# Nanobody design against a DUF3558 domain-containing protein

The target is a DUF3558 domain-containing protein from Nocardiaceae. The binding site spans a set of strands and the loops and helical segment beside them, mixing hydrophobic and acidic side chains.

Target sequence: MRKACLTAISVALLVGCSTDITGDAIADSPTDQTFDPCTIPDSTITAAGLDPASKDSMADKGYTTPGWTICGWEGPAGDPWYSFTVYFSETHTLEDVRGNPQNSDFSDVSIAGRTAVVYKVDIVDESDTCDVAFDTASGVATFTVLTLEAGIARSDVCDIAENHVRDVAMAFPAN

Starting nanobody: QVQLQESGGGLVQAGGSLRLSCAASGNTFDFFYLGWYRQAPGKEREFVAAISLSGRAKYADSVKGRFTISRDNAKNTVYLQMNSLKPEDTAVYYCASLGRGYWGQGTQVTVSS

Structure prediction before any mutation:
Amino acid sequence: MRKACLTAISVALLVGCSTDITGDAIADSPTDQTFDPCTIPDSTITAAGLDPASKDSMADKGYTTPGWTICGWEGPAGDPWYSFTVYFSETHTLEDVRGNPQNSDFSDVSIAGRTAVVYKVDIVDESDTCDVAFDTASGVATFTVLTLEAGIARSDVCDIAENHVRDVAMAFPAN
Amino acid sequence: QVQLQESGGGLVQAGGSLRLSCAASGNTFDFFYLGWYRQAPGKEREFVAAISLSGRAKYADSVKGRFTISRDNAKNTVYLQMNSLKPEDTAVYYCASLGRGYWGQGTQVTVSS
């Protein structure tokens, strides 16, 4: 009687399974139905100029946001003045983003070979933001750069957003 | 929808202390960065402090060393501890979700000399 397995994390451990080695890494390749932005590798984050030690996961902090998985970082590393937040939804689409009345000033762009949009979300405070979104085969990704200092951006937040999206795009499901 | 409810304002003498609270409820999509702004009569609303989900804080220069922002994610509440208060701290203090345009109704802080 074996053991294998791997993981079946599924506590199914309670059910036992076989010799071991065959247990493919289990969950490593579940069904590929969900993408978690917090799985973007730290090396990718560092290469983008963001601070991997600043990683914040909404789920790890006990928040459930229906339909969305959310992870964020601060940048630039060493002297951060903005956040870069990544949102992923299996149930929403780029059409939903375009149709949201809070979103405006859309520009169509190509980033890392993907068709994307850059836009603004209606806000009332002094902070500058810029958003980017693109579709994938598994859902929509949206990205927000937000200044963390009183309405004073040290450089163009849309340029920052587009560059960071370019830097992390390979980690996302294919288009 | 996000709702932000401030409390804890009041009248205090210069040198005194107050602690503001902000209870946040609604769509957690917008709770990544929460903060405090203030507006004195006849002035623009200005940044006071912000805090990330994991507790990384930033402050306006005018309040560094005197004010402390904190949050309790289990209660979905943000706090502003204000010490060594000065008359120029007199303002309506607003809790905010940074970058998403959600504001509370504000709580008045009045510091008398």

All structures and binding effects here come from computer prediction, not from experiment. Numbering runs sequentially along each chain, without an antibody scheme. Each candidate changes the nanobody and is compared with the parent sequence, the best design up to that point.

## Gly99Leu

Gly99 in CDR3 only grazes the target's Ile123 and Leu146. Leucine here is predicted to be neutral and is not kept. It packs against target Thr144 and Leu146, so there appears to be room for it, but the added contact brings no clear gain.

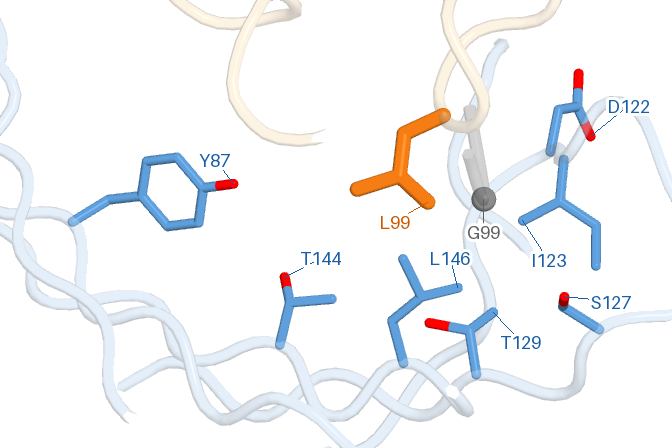
Gly99Leu near target Ile123, Thr144 and Leu146, with the old side chain gray, the new one orange and target residues blue. Dashes in these pictures mark polar contacts in a single prediction; the text counts only contacts that most of the models share.

## Tyr102His

Tyr102 in CDR3 brushes the target's Gln102. The change is predicted to be beneficial and enters the parent sequence. His102 has no stable target contact, though framework Tyr37 now rests against target Asp125. Any benefit is probably indirect.

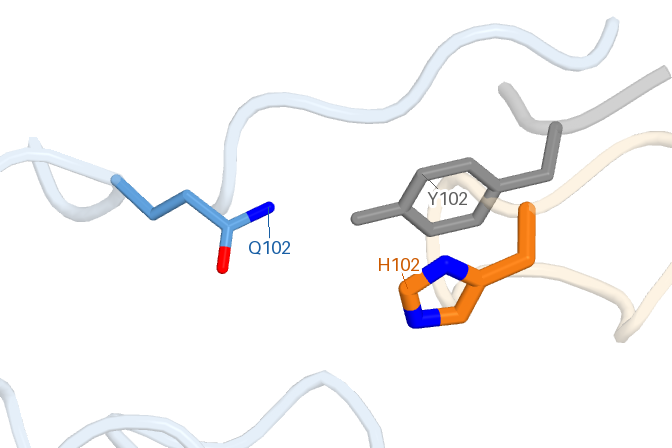
Tyr102His beside target Gln102.

## Lys58His

Lys58 in CDR2 hydrogen-bonds to the backbone of target Pro80 and lies against Leu148. Histidine is predicted to be strongly beneficial and is carried forward. It keeps the Leu148 contact and hydrogen-bonds to target Glu74 instead. The nanobody's Phe47 and Leu98 gain packing on Leu148 and Leu146, respectively, while contacts with target Asp125 disappear. A compact ring that combines packing with hydrogen bonding seems to suit this spot.

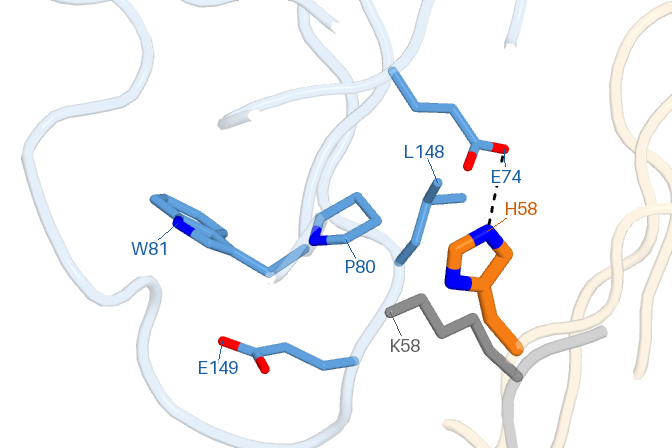
Lys58His with target Glu74, Pro80 and Leu148.

## Tyr33Lys and His102Asn

Tyr33 in CDR1 hydrogen-bonds to target Glu74 and packs against it, Ser83 and Leu148; His102 skims target Gln102. The pair is predicted to be strongly deleterious. Both new side chains make only glancing contact, and lysine forms no salt bridge with Glu74. Losing the tyrosine is the likelier cause, although the changes are not separated.

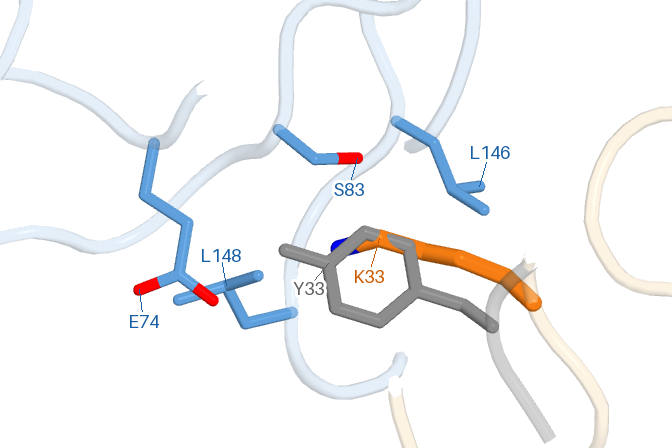
Tyr33Lys with target Glu74, Ser83 and Leu148.

## Arg56Tyr and Arg100Ser

Arg56 in CDR2 forms salt bridges with target Asp56 and Glu74, while Arg100 in CDR3 pairs with target Asp131 and hydrogen-bonds to Thr144. Replacing both is predicted to be strongly deleterious. The nanobody adopts a different pose, with Tyr56 on target Ser83 and Leu148 and Ser100 lacking a steady partner. Removing positive charge from this acidic interface may explain it, but neither change can be singled out.

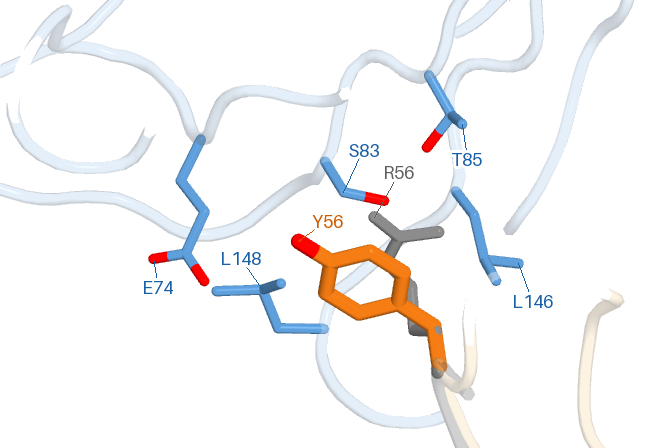
Arg56Tyr near target Glu74, Ser83 and Leu148, with the parent overlaid on the candidate's pose.

## Ser54Thr

Ser54 in CDR2 hydrogen-bonds to target Asp56 through both backbone and side chain. Threonine, though similar, is predicted to be strongly deleterious. It retains side-chain bonding and packs on target Asp56 and Lys61, but the backbone bond is gone and the nanobody's Phe31 leaves target Tyr63. The extra methyl group may push the loop out of position.

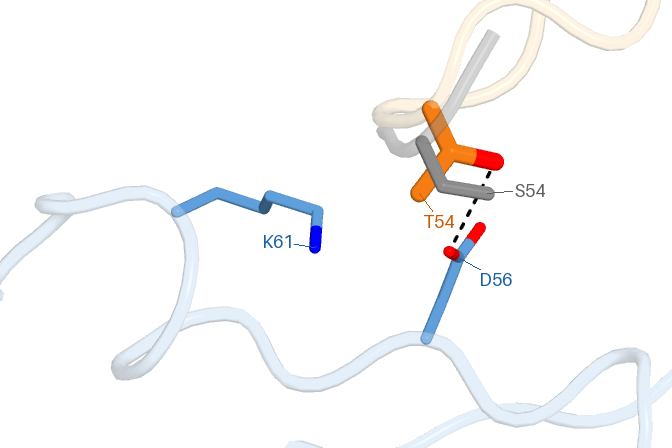
Ser54Thr with target Asp56 and Lys61.

## Tyr33Gly and Gly99Leu

Tyr33 sits against target Glu74, Ser83 and Leu148, and Gly99 lies loosely near Ile123 and Leu146. This combination is predicted to be strongly deleterious, and no reliable binding pose emerges. Since Gly99Leu alone is neutral in the starting design, suspicion falls on removing the tyrosine side chain.

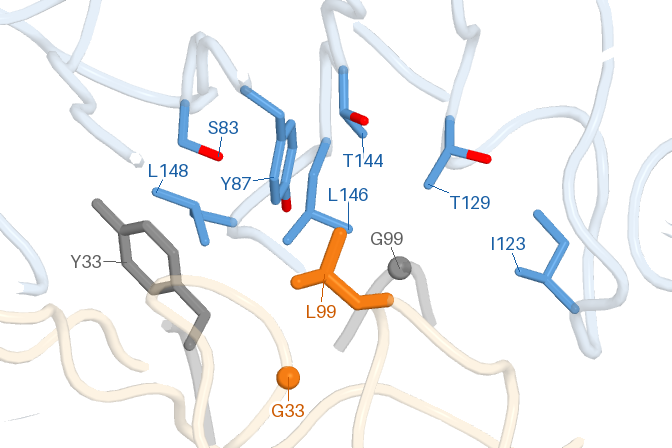
Tyr33Gly and Gly99Leu, placed on the parent's pose, near target Ser83, Thr144, Leu146 and Leu148.

## Tyr33Leu

This candidate changes only Tyr33, the partner of target Glu74, Ser83 and Leu148. The predicted effect is strongly deleterious. Leucine retains just the Leu148 contact, and the nanobody's Phe29 and Leu98 lose packing on target Ile70 and Leu146. Hydrophobic bulk apparently cannot replace the ring and its hydroxyl.

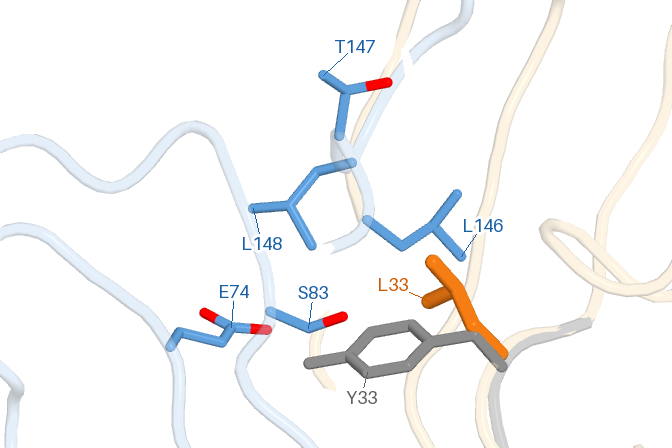
Tyr33Leu with target Glu74, Ser83 and Leu148.

## Phe32Met and Gly99Leu

Phe32 in CDR1 covers target Asp56, Met58, Ile70, Cys71, Gly72 and Thr85, while Gly99 has only faint contacts around Leu146. Together the changes are predicted to be beneficial, and both join the parent sequence. Met32 keeps the contacts from Asp56 through Cys71, and Leu99 packs on Thr85, Thr144 and Leu146. Framework Tyr37 also hydrogen-bonds to target Asp125. Flexible methionine may leave room for leucine at Thr85, but Phe32Met is not tested alone, so the credit belongs to the pair.

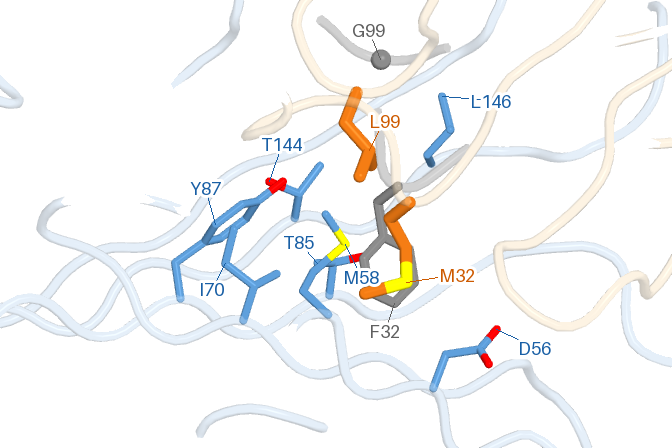
Phe32Met and Gly99Leu with target Met58, Ile70, Thr85, Thr144 and Leu146.

## Thr28Pro and Met32Leu

In CDR1, Thr28 rests on target Tyr63 and hydrogen-bonds to the Thr64 backbone; Met32 touches Asp56, Met58, Ile70 and Cys71. The candidate is predicted to be neutral, so the parent sequence stands. Pro28 keeps only the Tyr63 contact, and Leu32 reaches only Asp56 and Met58. The lost contacts may be dispensable, or proline's rigidity may offset them.

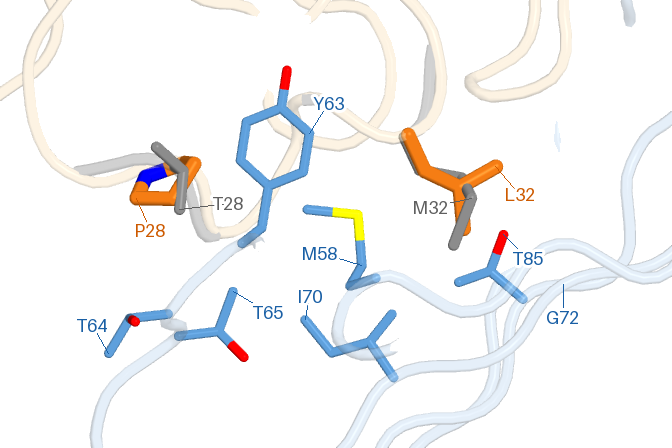
Thr28Pro and Met32Leu with target Met58, Tyr63, Thr64 and Ile70.

## Leu53Gly

Leu53 in CDR2 nestles among target Asp56, Met58, Lys61 and Tyr63, with its backbone bonded to Asp56. Glycine is predicted to be strongly deleterious. The backbone bond survives but the packing vanishes, suggesting that this pocket needs a nonpolar side chain to fill it.

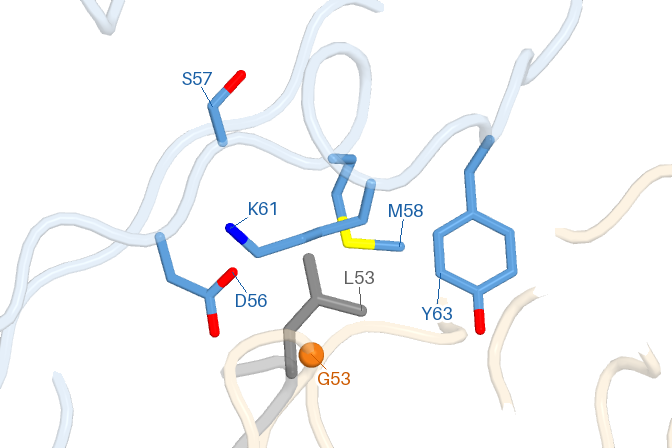
Leu53Gly with target Asp56, Met58, Lys61 and Tyr63.

## Arg100Ile

In the current parent sequence, Arg100 hydrogen-bonds to target Gln102 and Asn103 and lies against Val121. Prediction marks isoleucine as strongly deleterious. It only grazes Gln102, the pose shifts, and the nanobody's Met32 and Tyr37 lose contacts too. Arginine's long reach and hydrogen-bond donors probably help hold the nanobody in place.

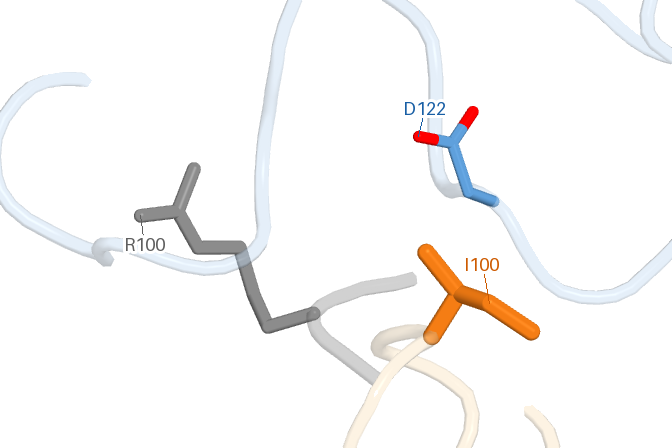
Arg100Ile near target Asp122, with the parent overlaid on the candidate's pose.

## Leu53Gln and Ser54Thr

Leu53 fills the pocket by target Met58 and Tyr63, and both it and Ser54 hydrogen-bond to Asp56. Changing them together is predicted to be strongly deleterious, leaving no dependable pose. Ser54Thr alone harms an earlier parent, so any further cost from polar glutamine is plausible but unproven.

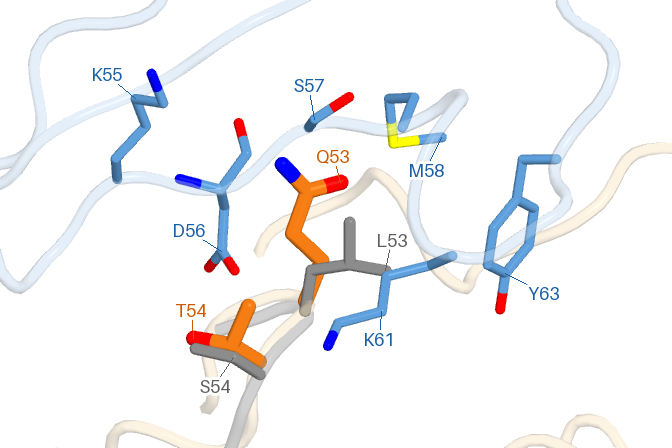
Leu53Gln and Ser54Thr, placed on the parent's pose, near target Asp56, Met58, Lys61 and Tyr63.

## Ser52His

Ser52 in CDR2 also hydrogen-bonds to target Asp56. A histidine here is predicted to be strongly deleterious. The model cannot place the nanobody with confidence, perhaps because the ring crowds the closely fitted groups around that aspartate.

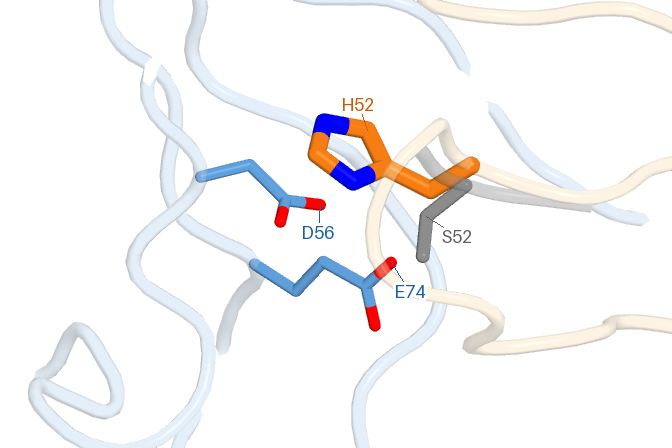
Ser52His, placed on the parent's pose, near target Asp56 and Glu74.

## Gly101Ser

Gly101 in CDR3 lightly touches target Ile123 and Val124. The change is predicted to be deleterious. Serine packs on Ile123 and hydrogen-bonds to its backbone, but framework Tyr37 loses its hold on target Asp125. The new contacts may come at the cost of a better loop arrangement.

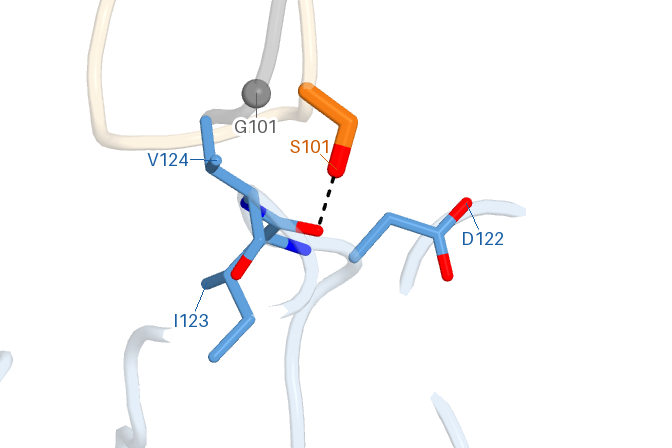
Gly101Ser with target Asp122, Ile123 and Val124.

## His58Arg and Leu98Ile

His58 engages target Glu74 and Leu148, and Leu98 in CDR3 packs on Leu146. This pair is predicted to be strongly deleterious. Arg58 gives up Glu74 for a salt bridge to target Asp125 and hydrogen bonds to Ser127 and the Leu148 backbone. Ile98 keeps Leu146 and adds a backbone bond to target Val124. Meanwhile, the nanobody's Met32 and Tyr33 lose packing. The gains apparently fail to offset losses around Glu74 and CDR1, though either change could be responsible.

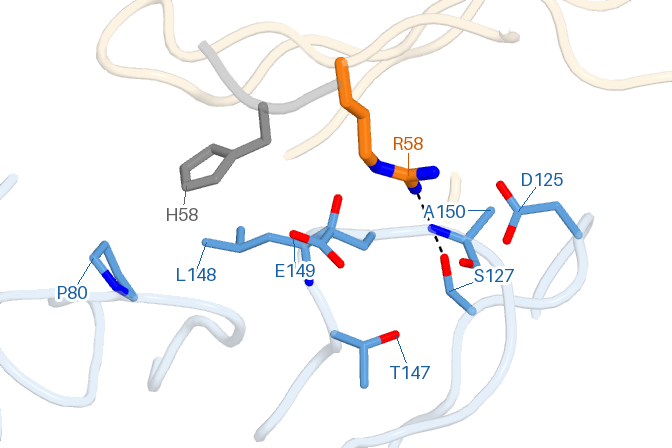
His58Arg with target Asp125, Ser127, Leu148 and Glu149.

## Tyr33His

Tyr33 spans target Glu74, Ser83 and Leu148. Histidine, despite being aromatic and polar, is predicted to be strongly deleterious. The nanobody docks differently, with His33 near target Gln102 and Val121. The shorter side chain may be unable to bond to Glu74 while covering Leu148.

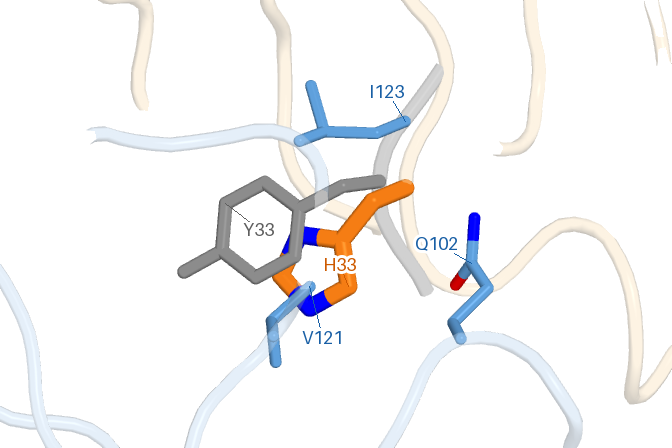
Tyr33His near target Gln102, Val121 and Ile123, with the parent overlaid on the candidate's pose.

## The resulting design

The best design carries Phe32Met, Lys58His, Gly99Leu and Tyr102His. It is predicted to bind far better than the starting nanobody, with a confidently modelled interface.

Final sequence: QVQLQESGGGLVQAGGSLRLSCAASGNTFDFMYLGWYRQAPGKEREFVAAISLSGRAHYADSVKGRFTISRDNAKNTVYLQMNSLKPEDTAVYYCASLLRGHWGQGTQVTVSS

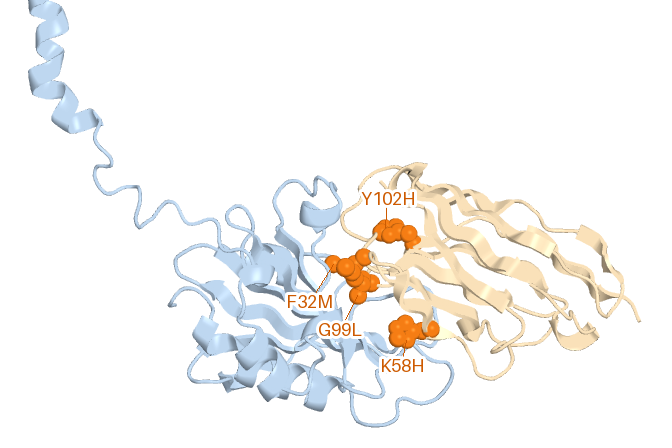
The final complex, with the target pale blue, the nanobody pale orange and the changed side chains as orange spheres.

## What the target wants from a binder

The predictions favor a binder organized around target Asp56 and Glu74. At Asp56, they favor small hydrogen-bonding serines at nanobody positions 52 and 54, with Leu53 filling the adjacent Met58, Lys61 and Tyr63 pocket. At Glu74, they favor Tyr33 and His58, whose rings also pack on target Leu148. The nanobody's Arg56 bridges both acids, though it is never changed alone.

Across the target's strands, the preferred pairing is nanobody Met32 with Leu99, covering Ile70, Thr85 and Leu146. In CDR3, the predictions favor long, polar arginine at 100, glycine at 101 and histidine over tyrosine at 102.

They argue against replacing Tyr33, enlarging Ser52 or Ser54, emptying position 53 and making position 100 hydrophobic. New hydrogen bonds or salt bridges are not expected to help when they displace established contacts.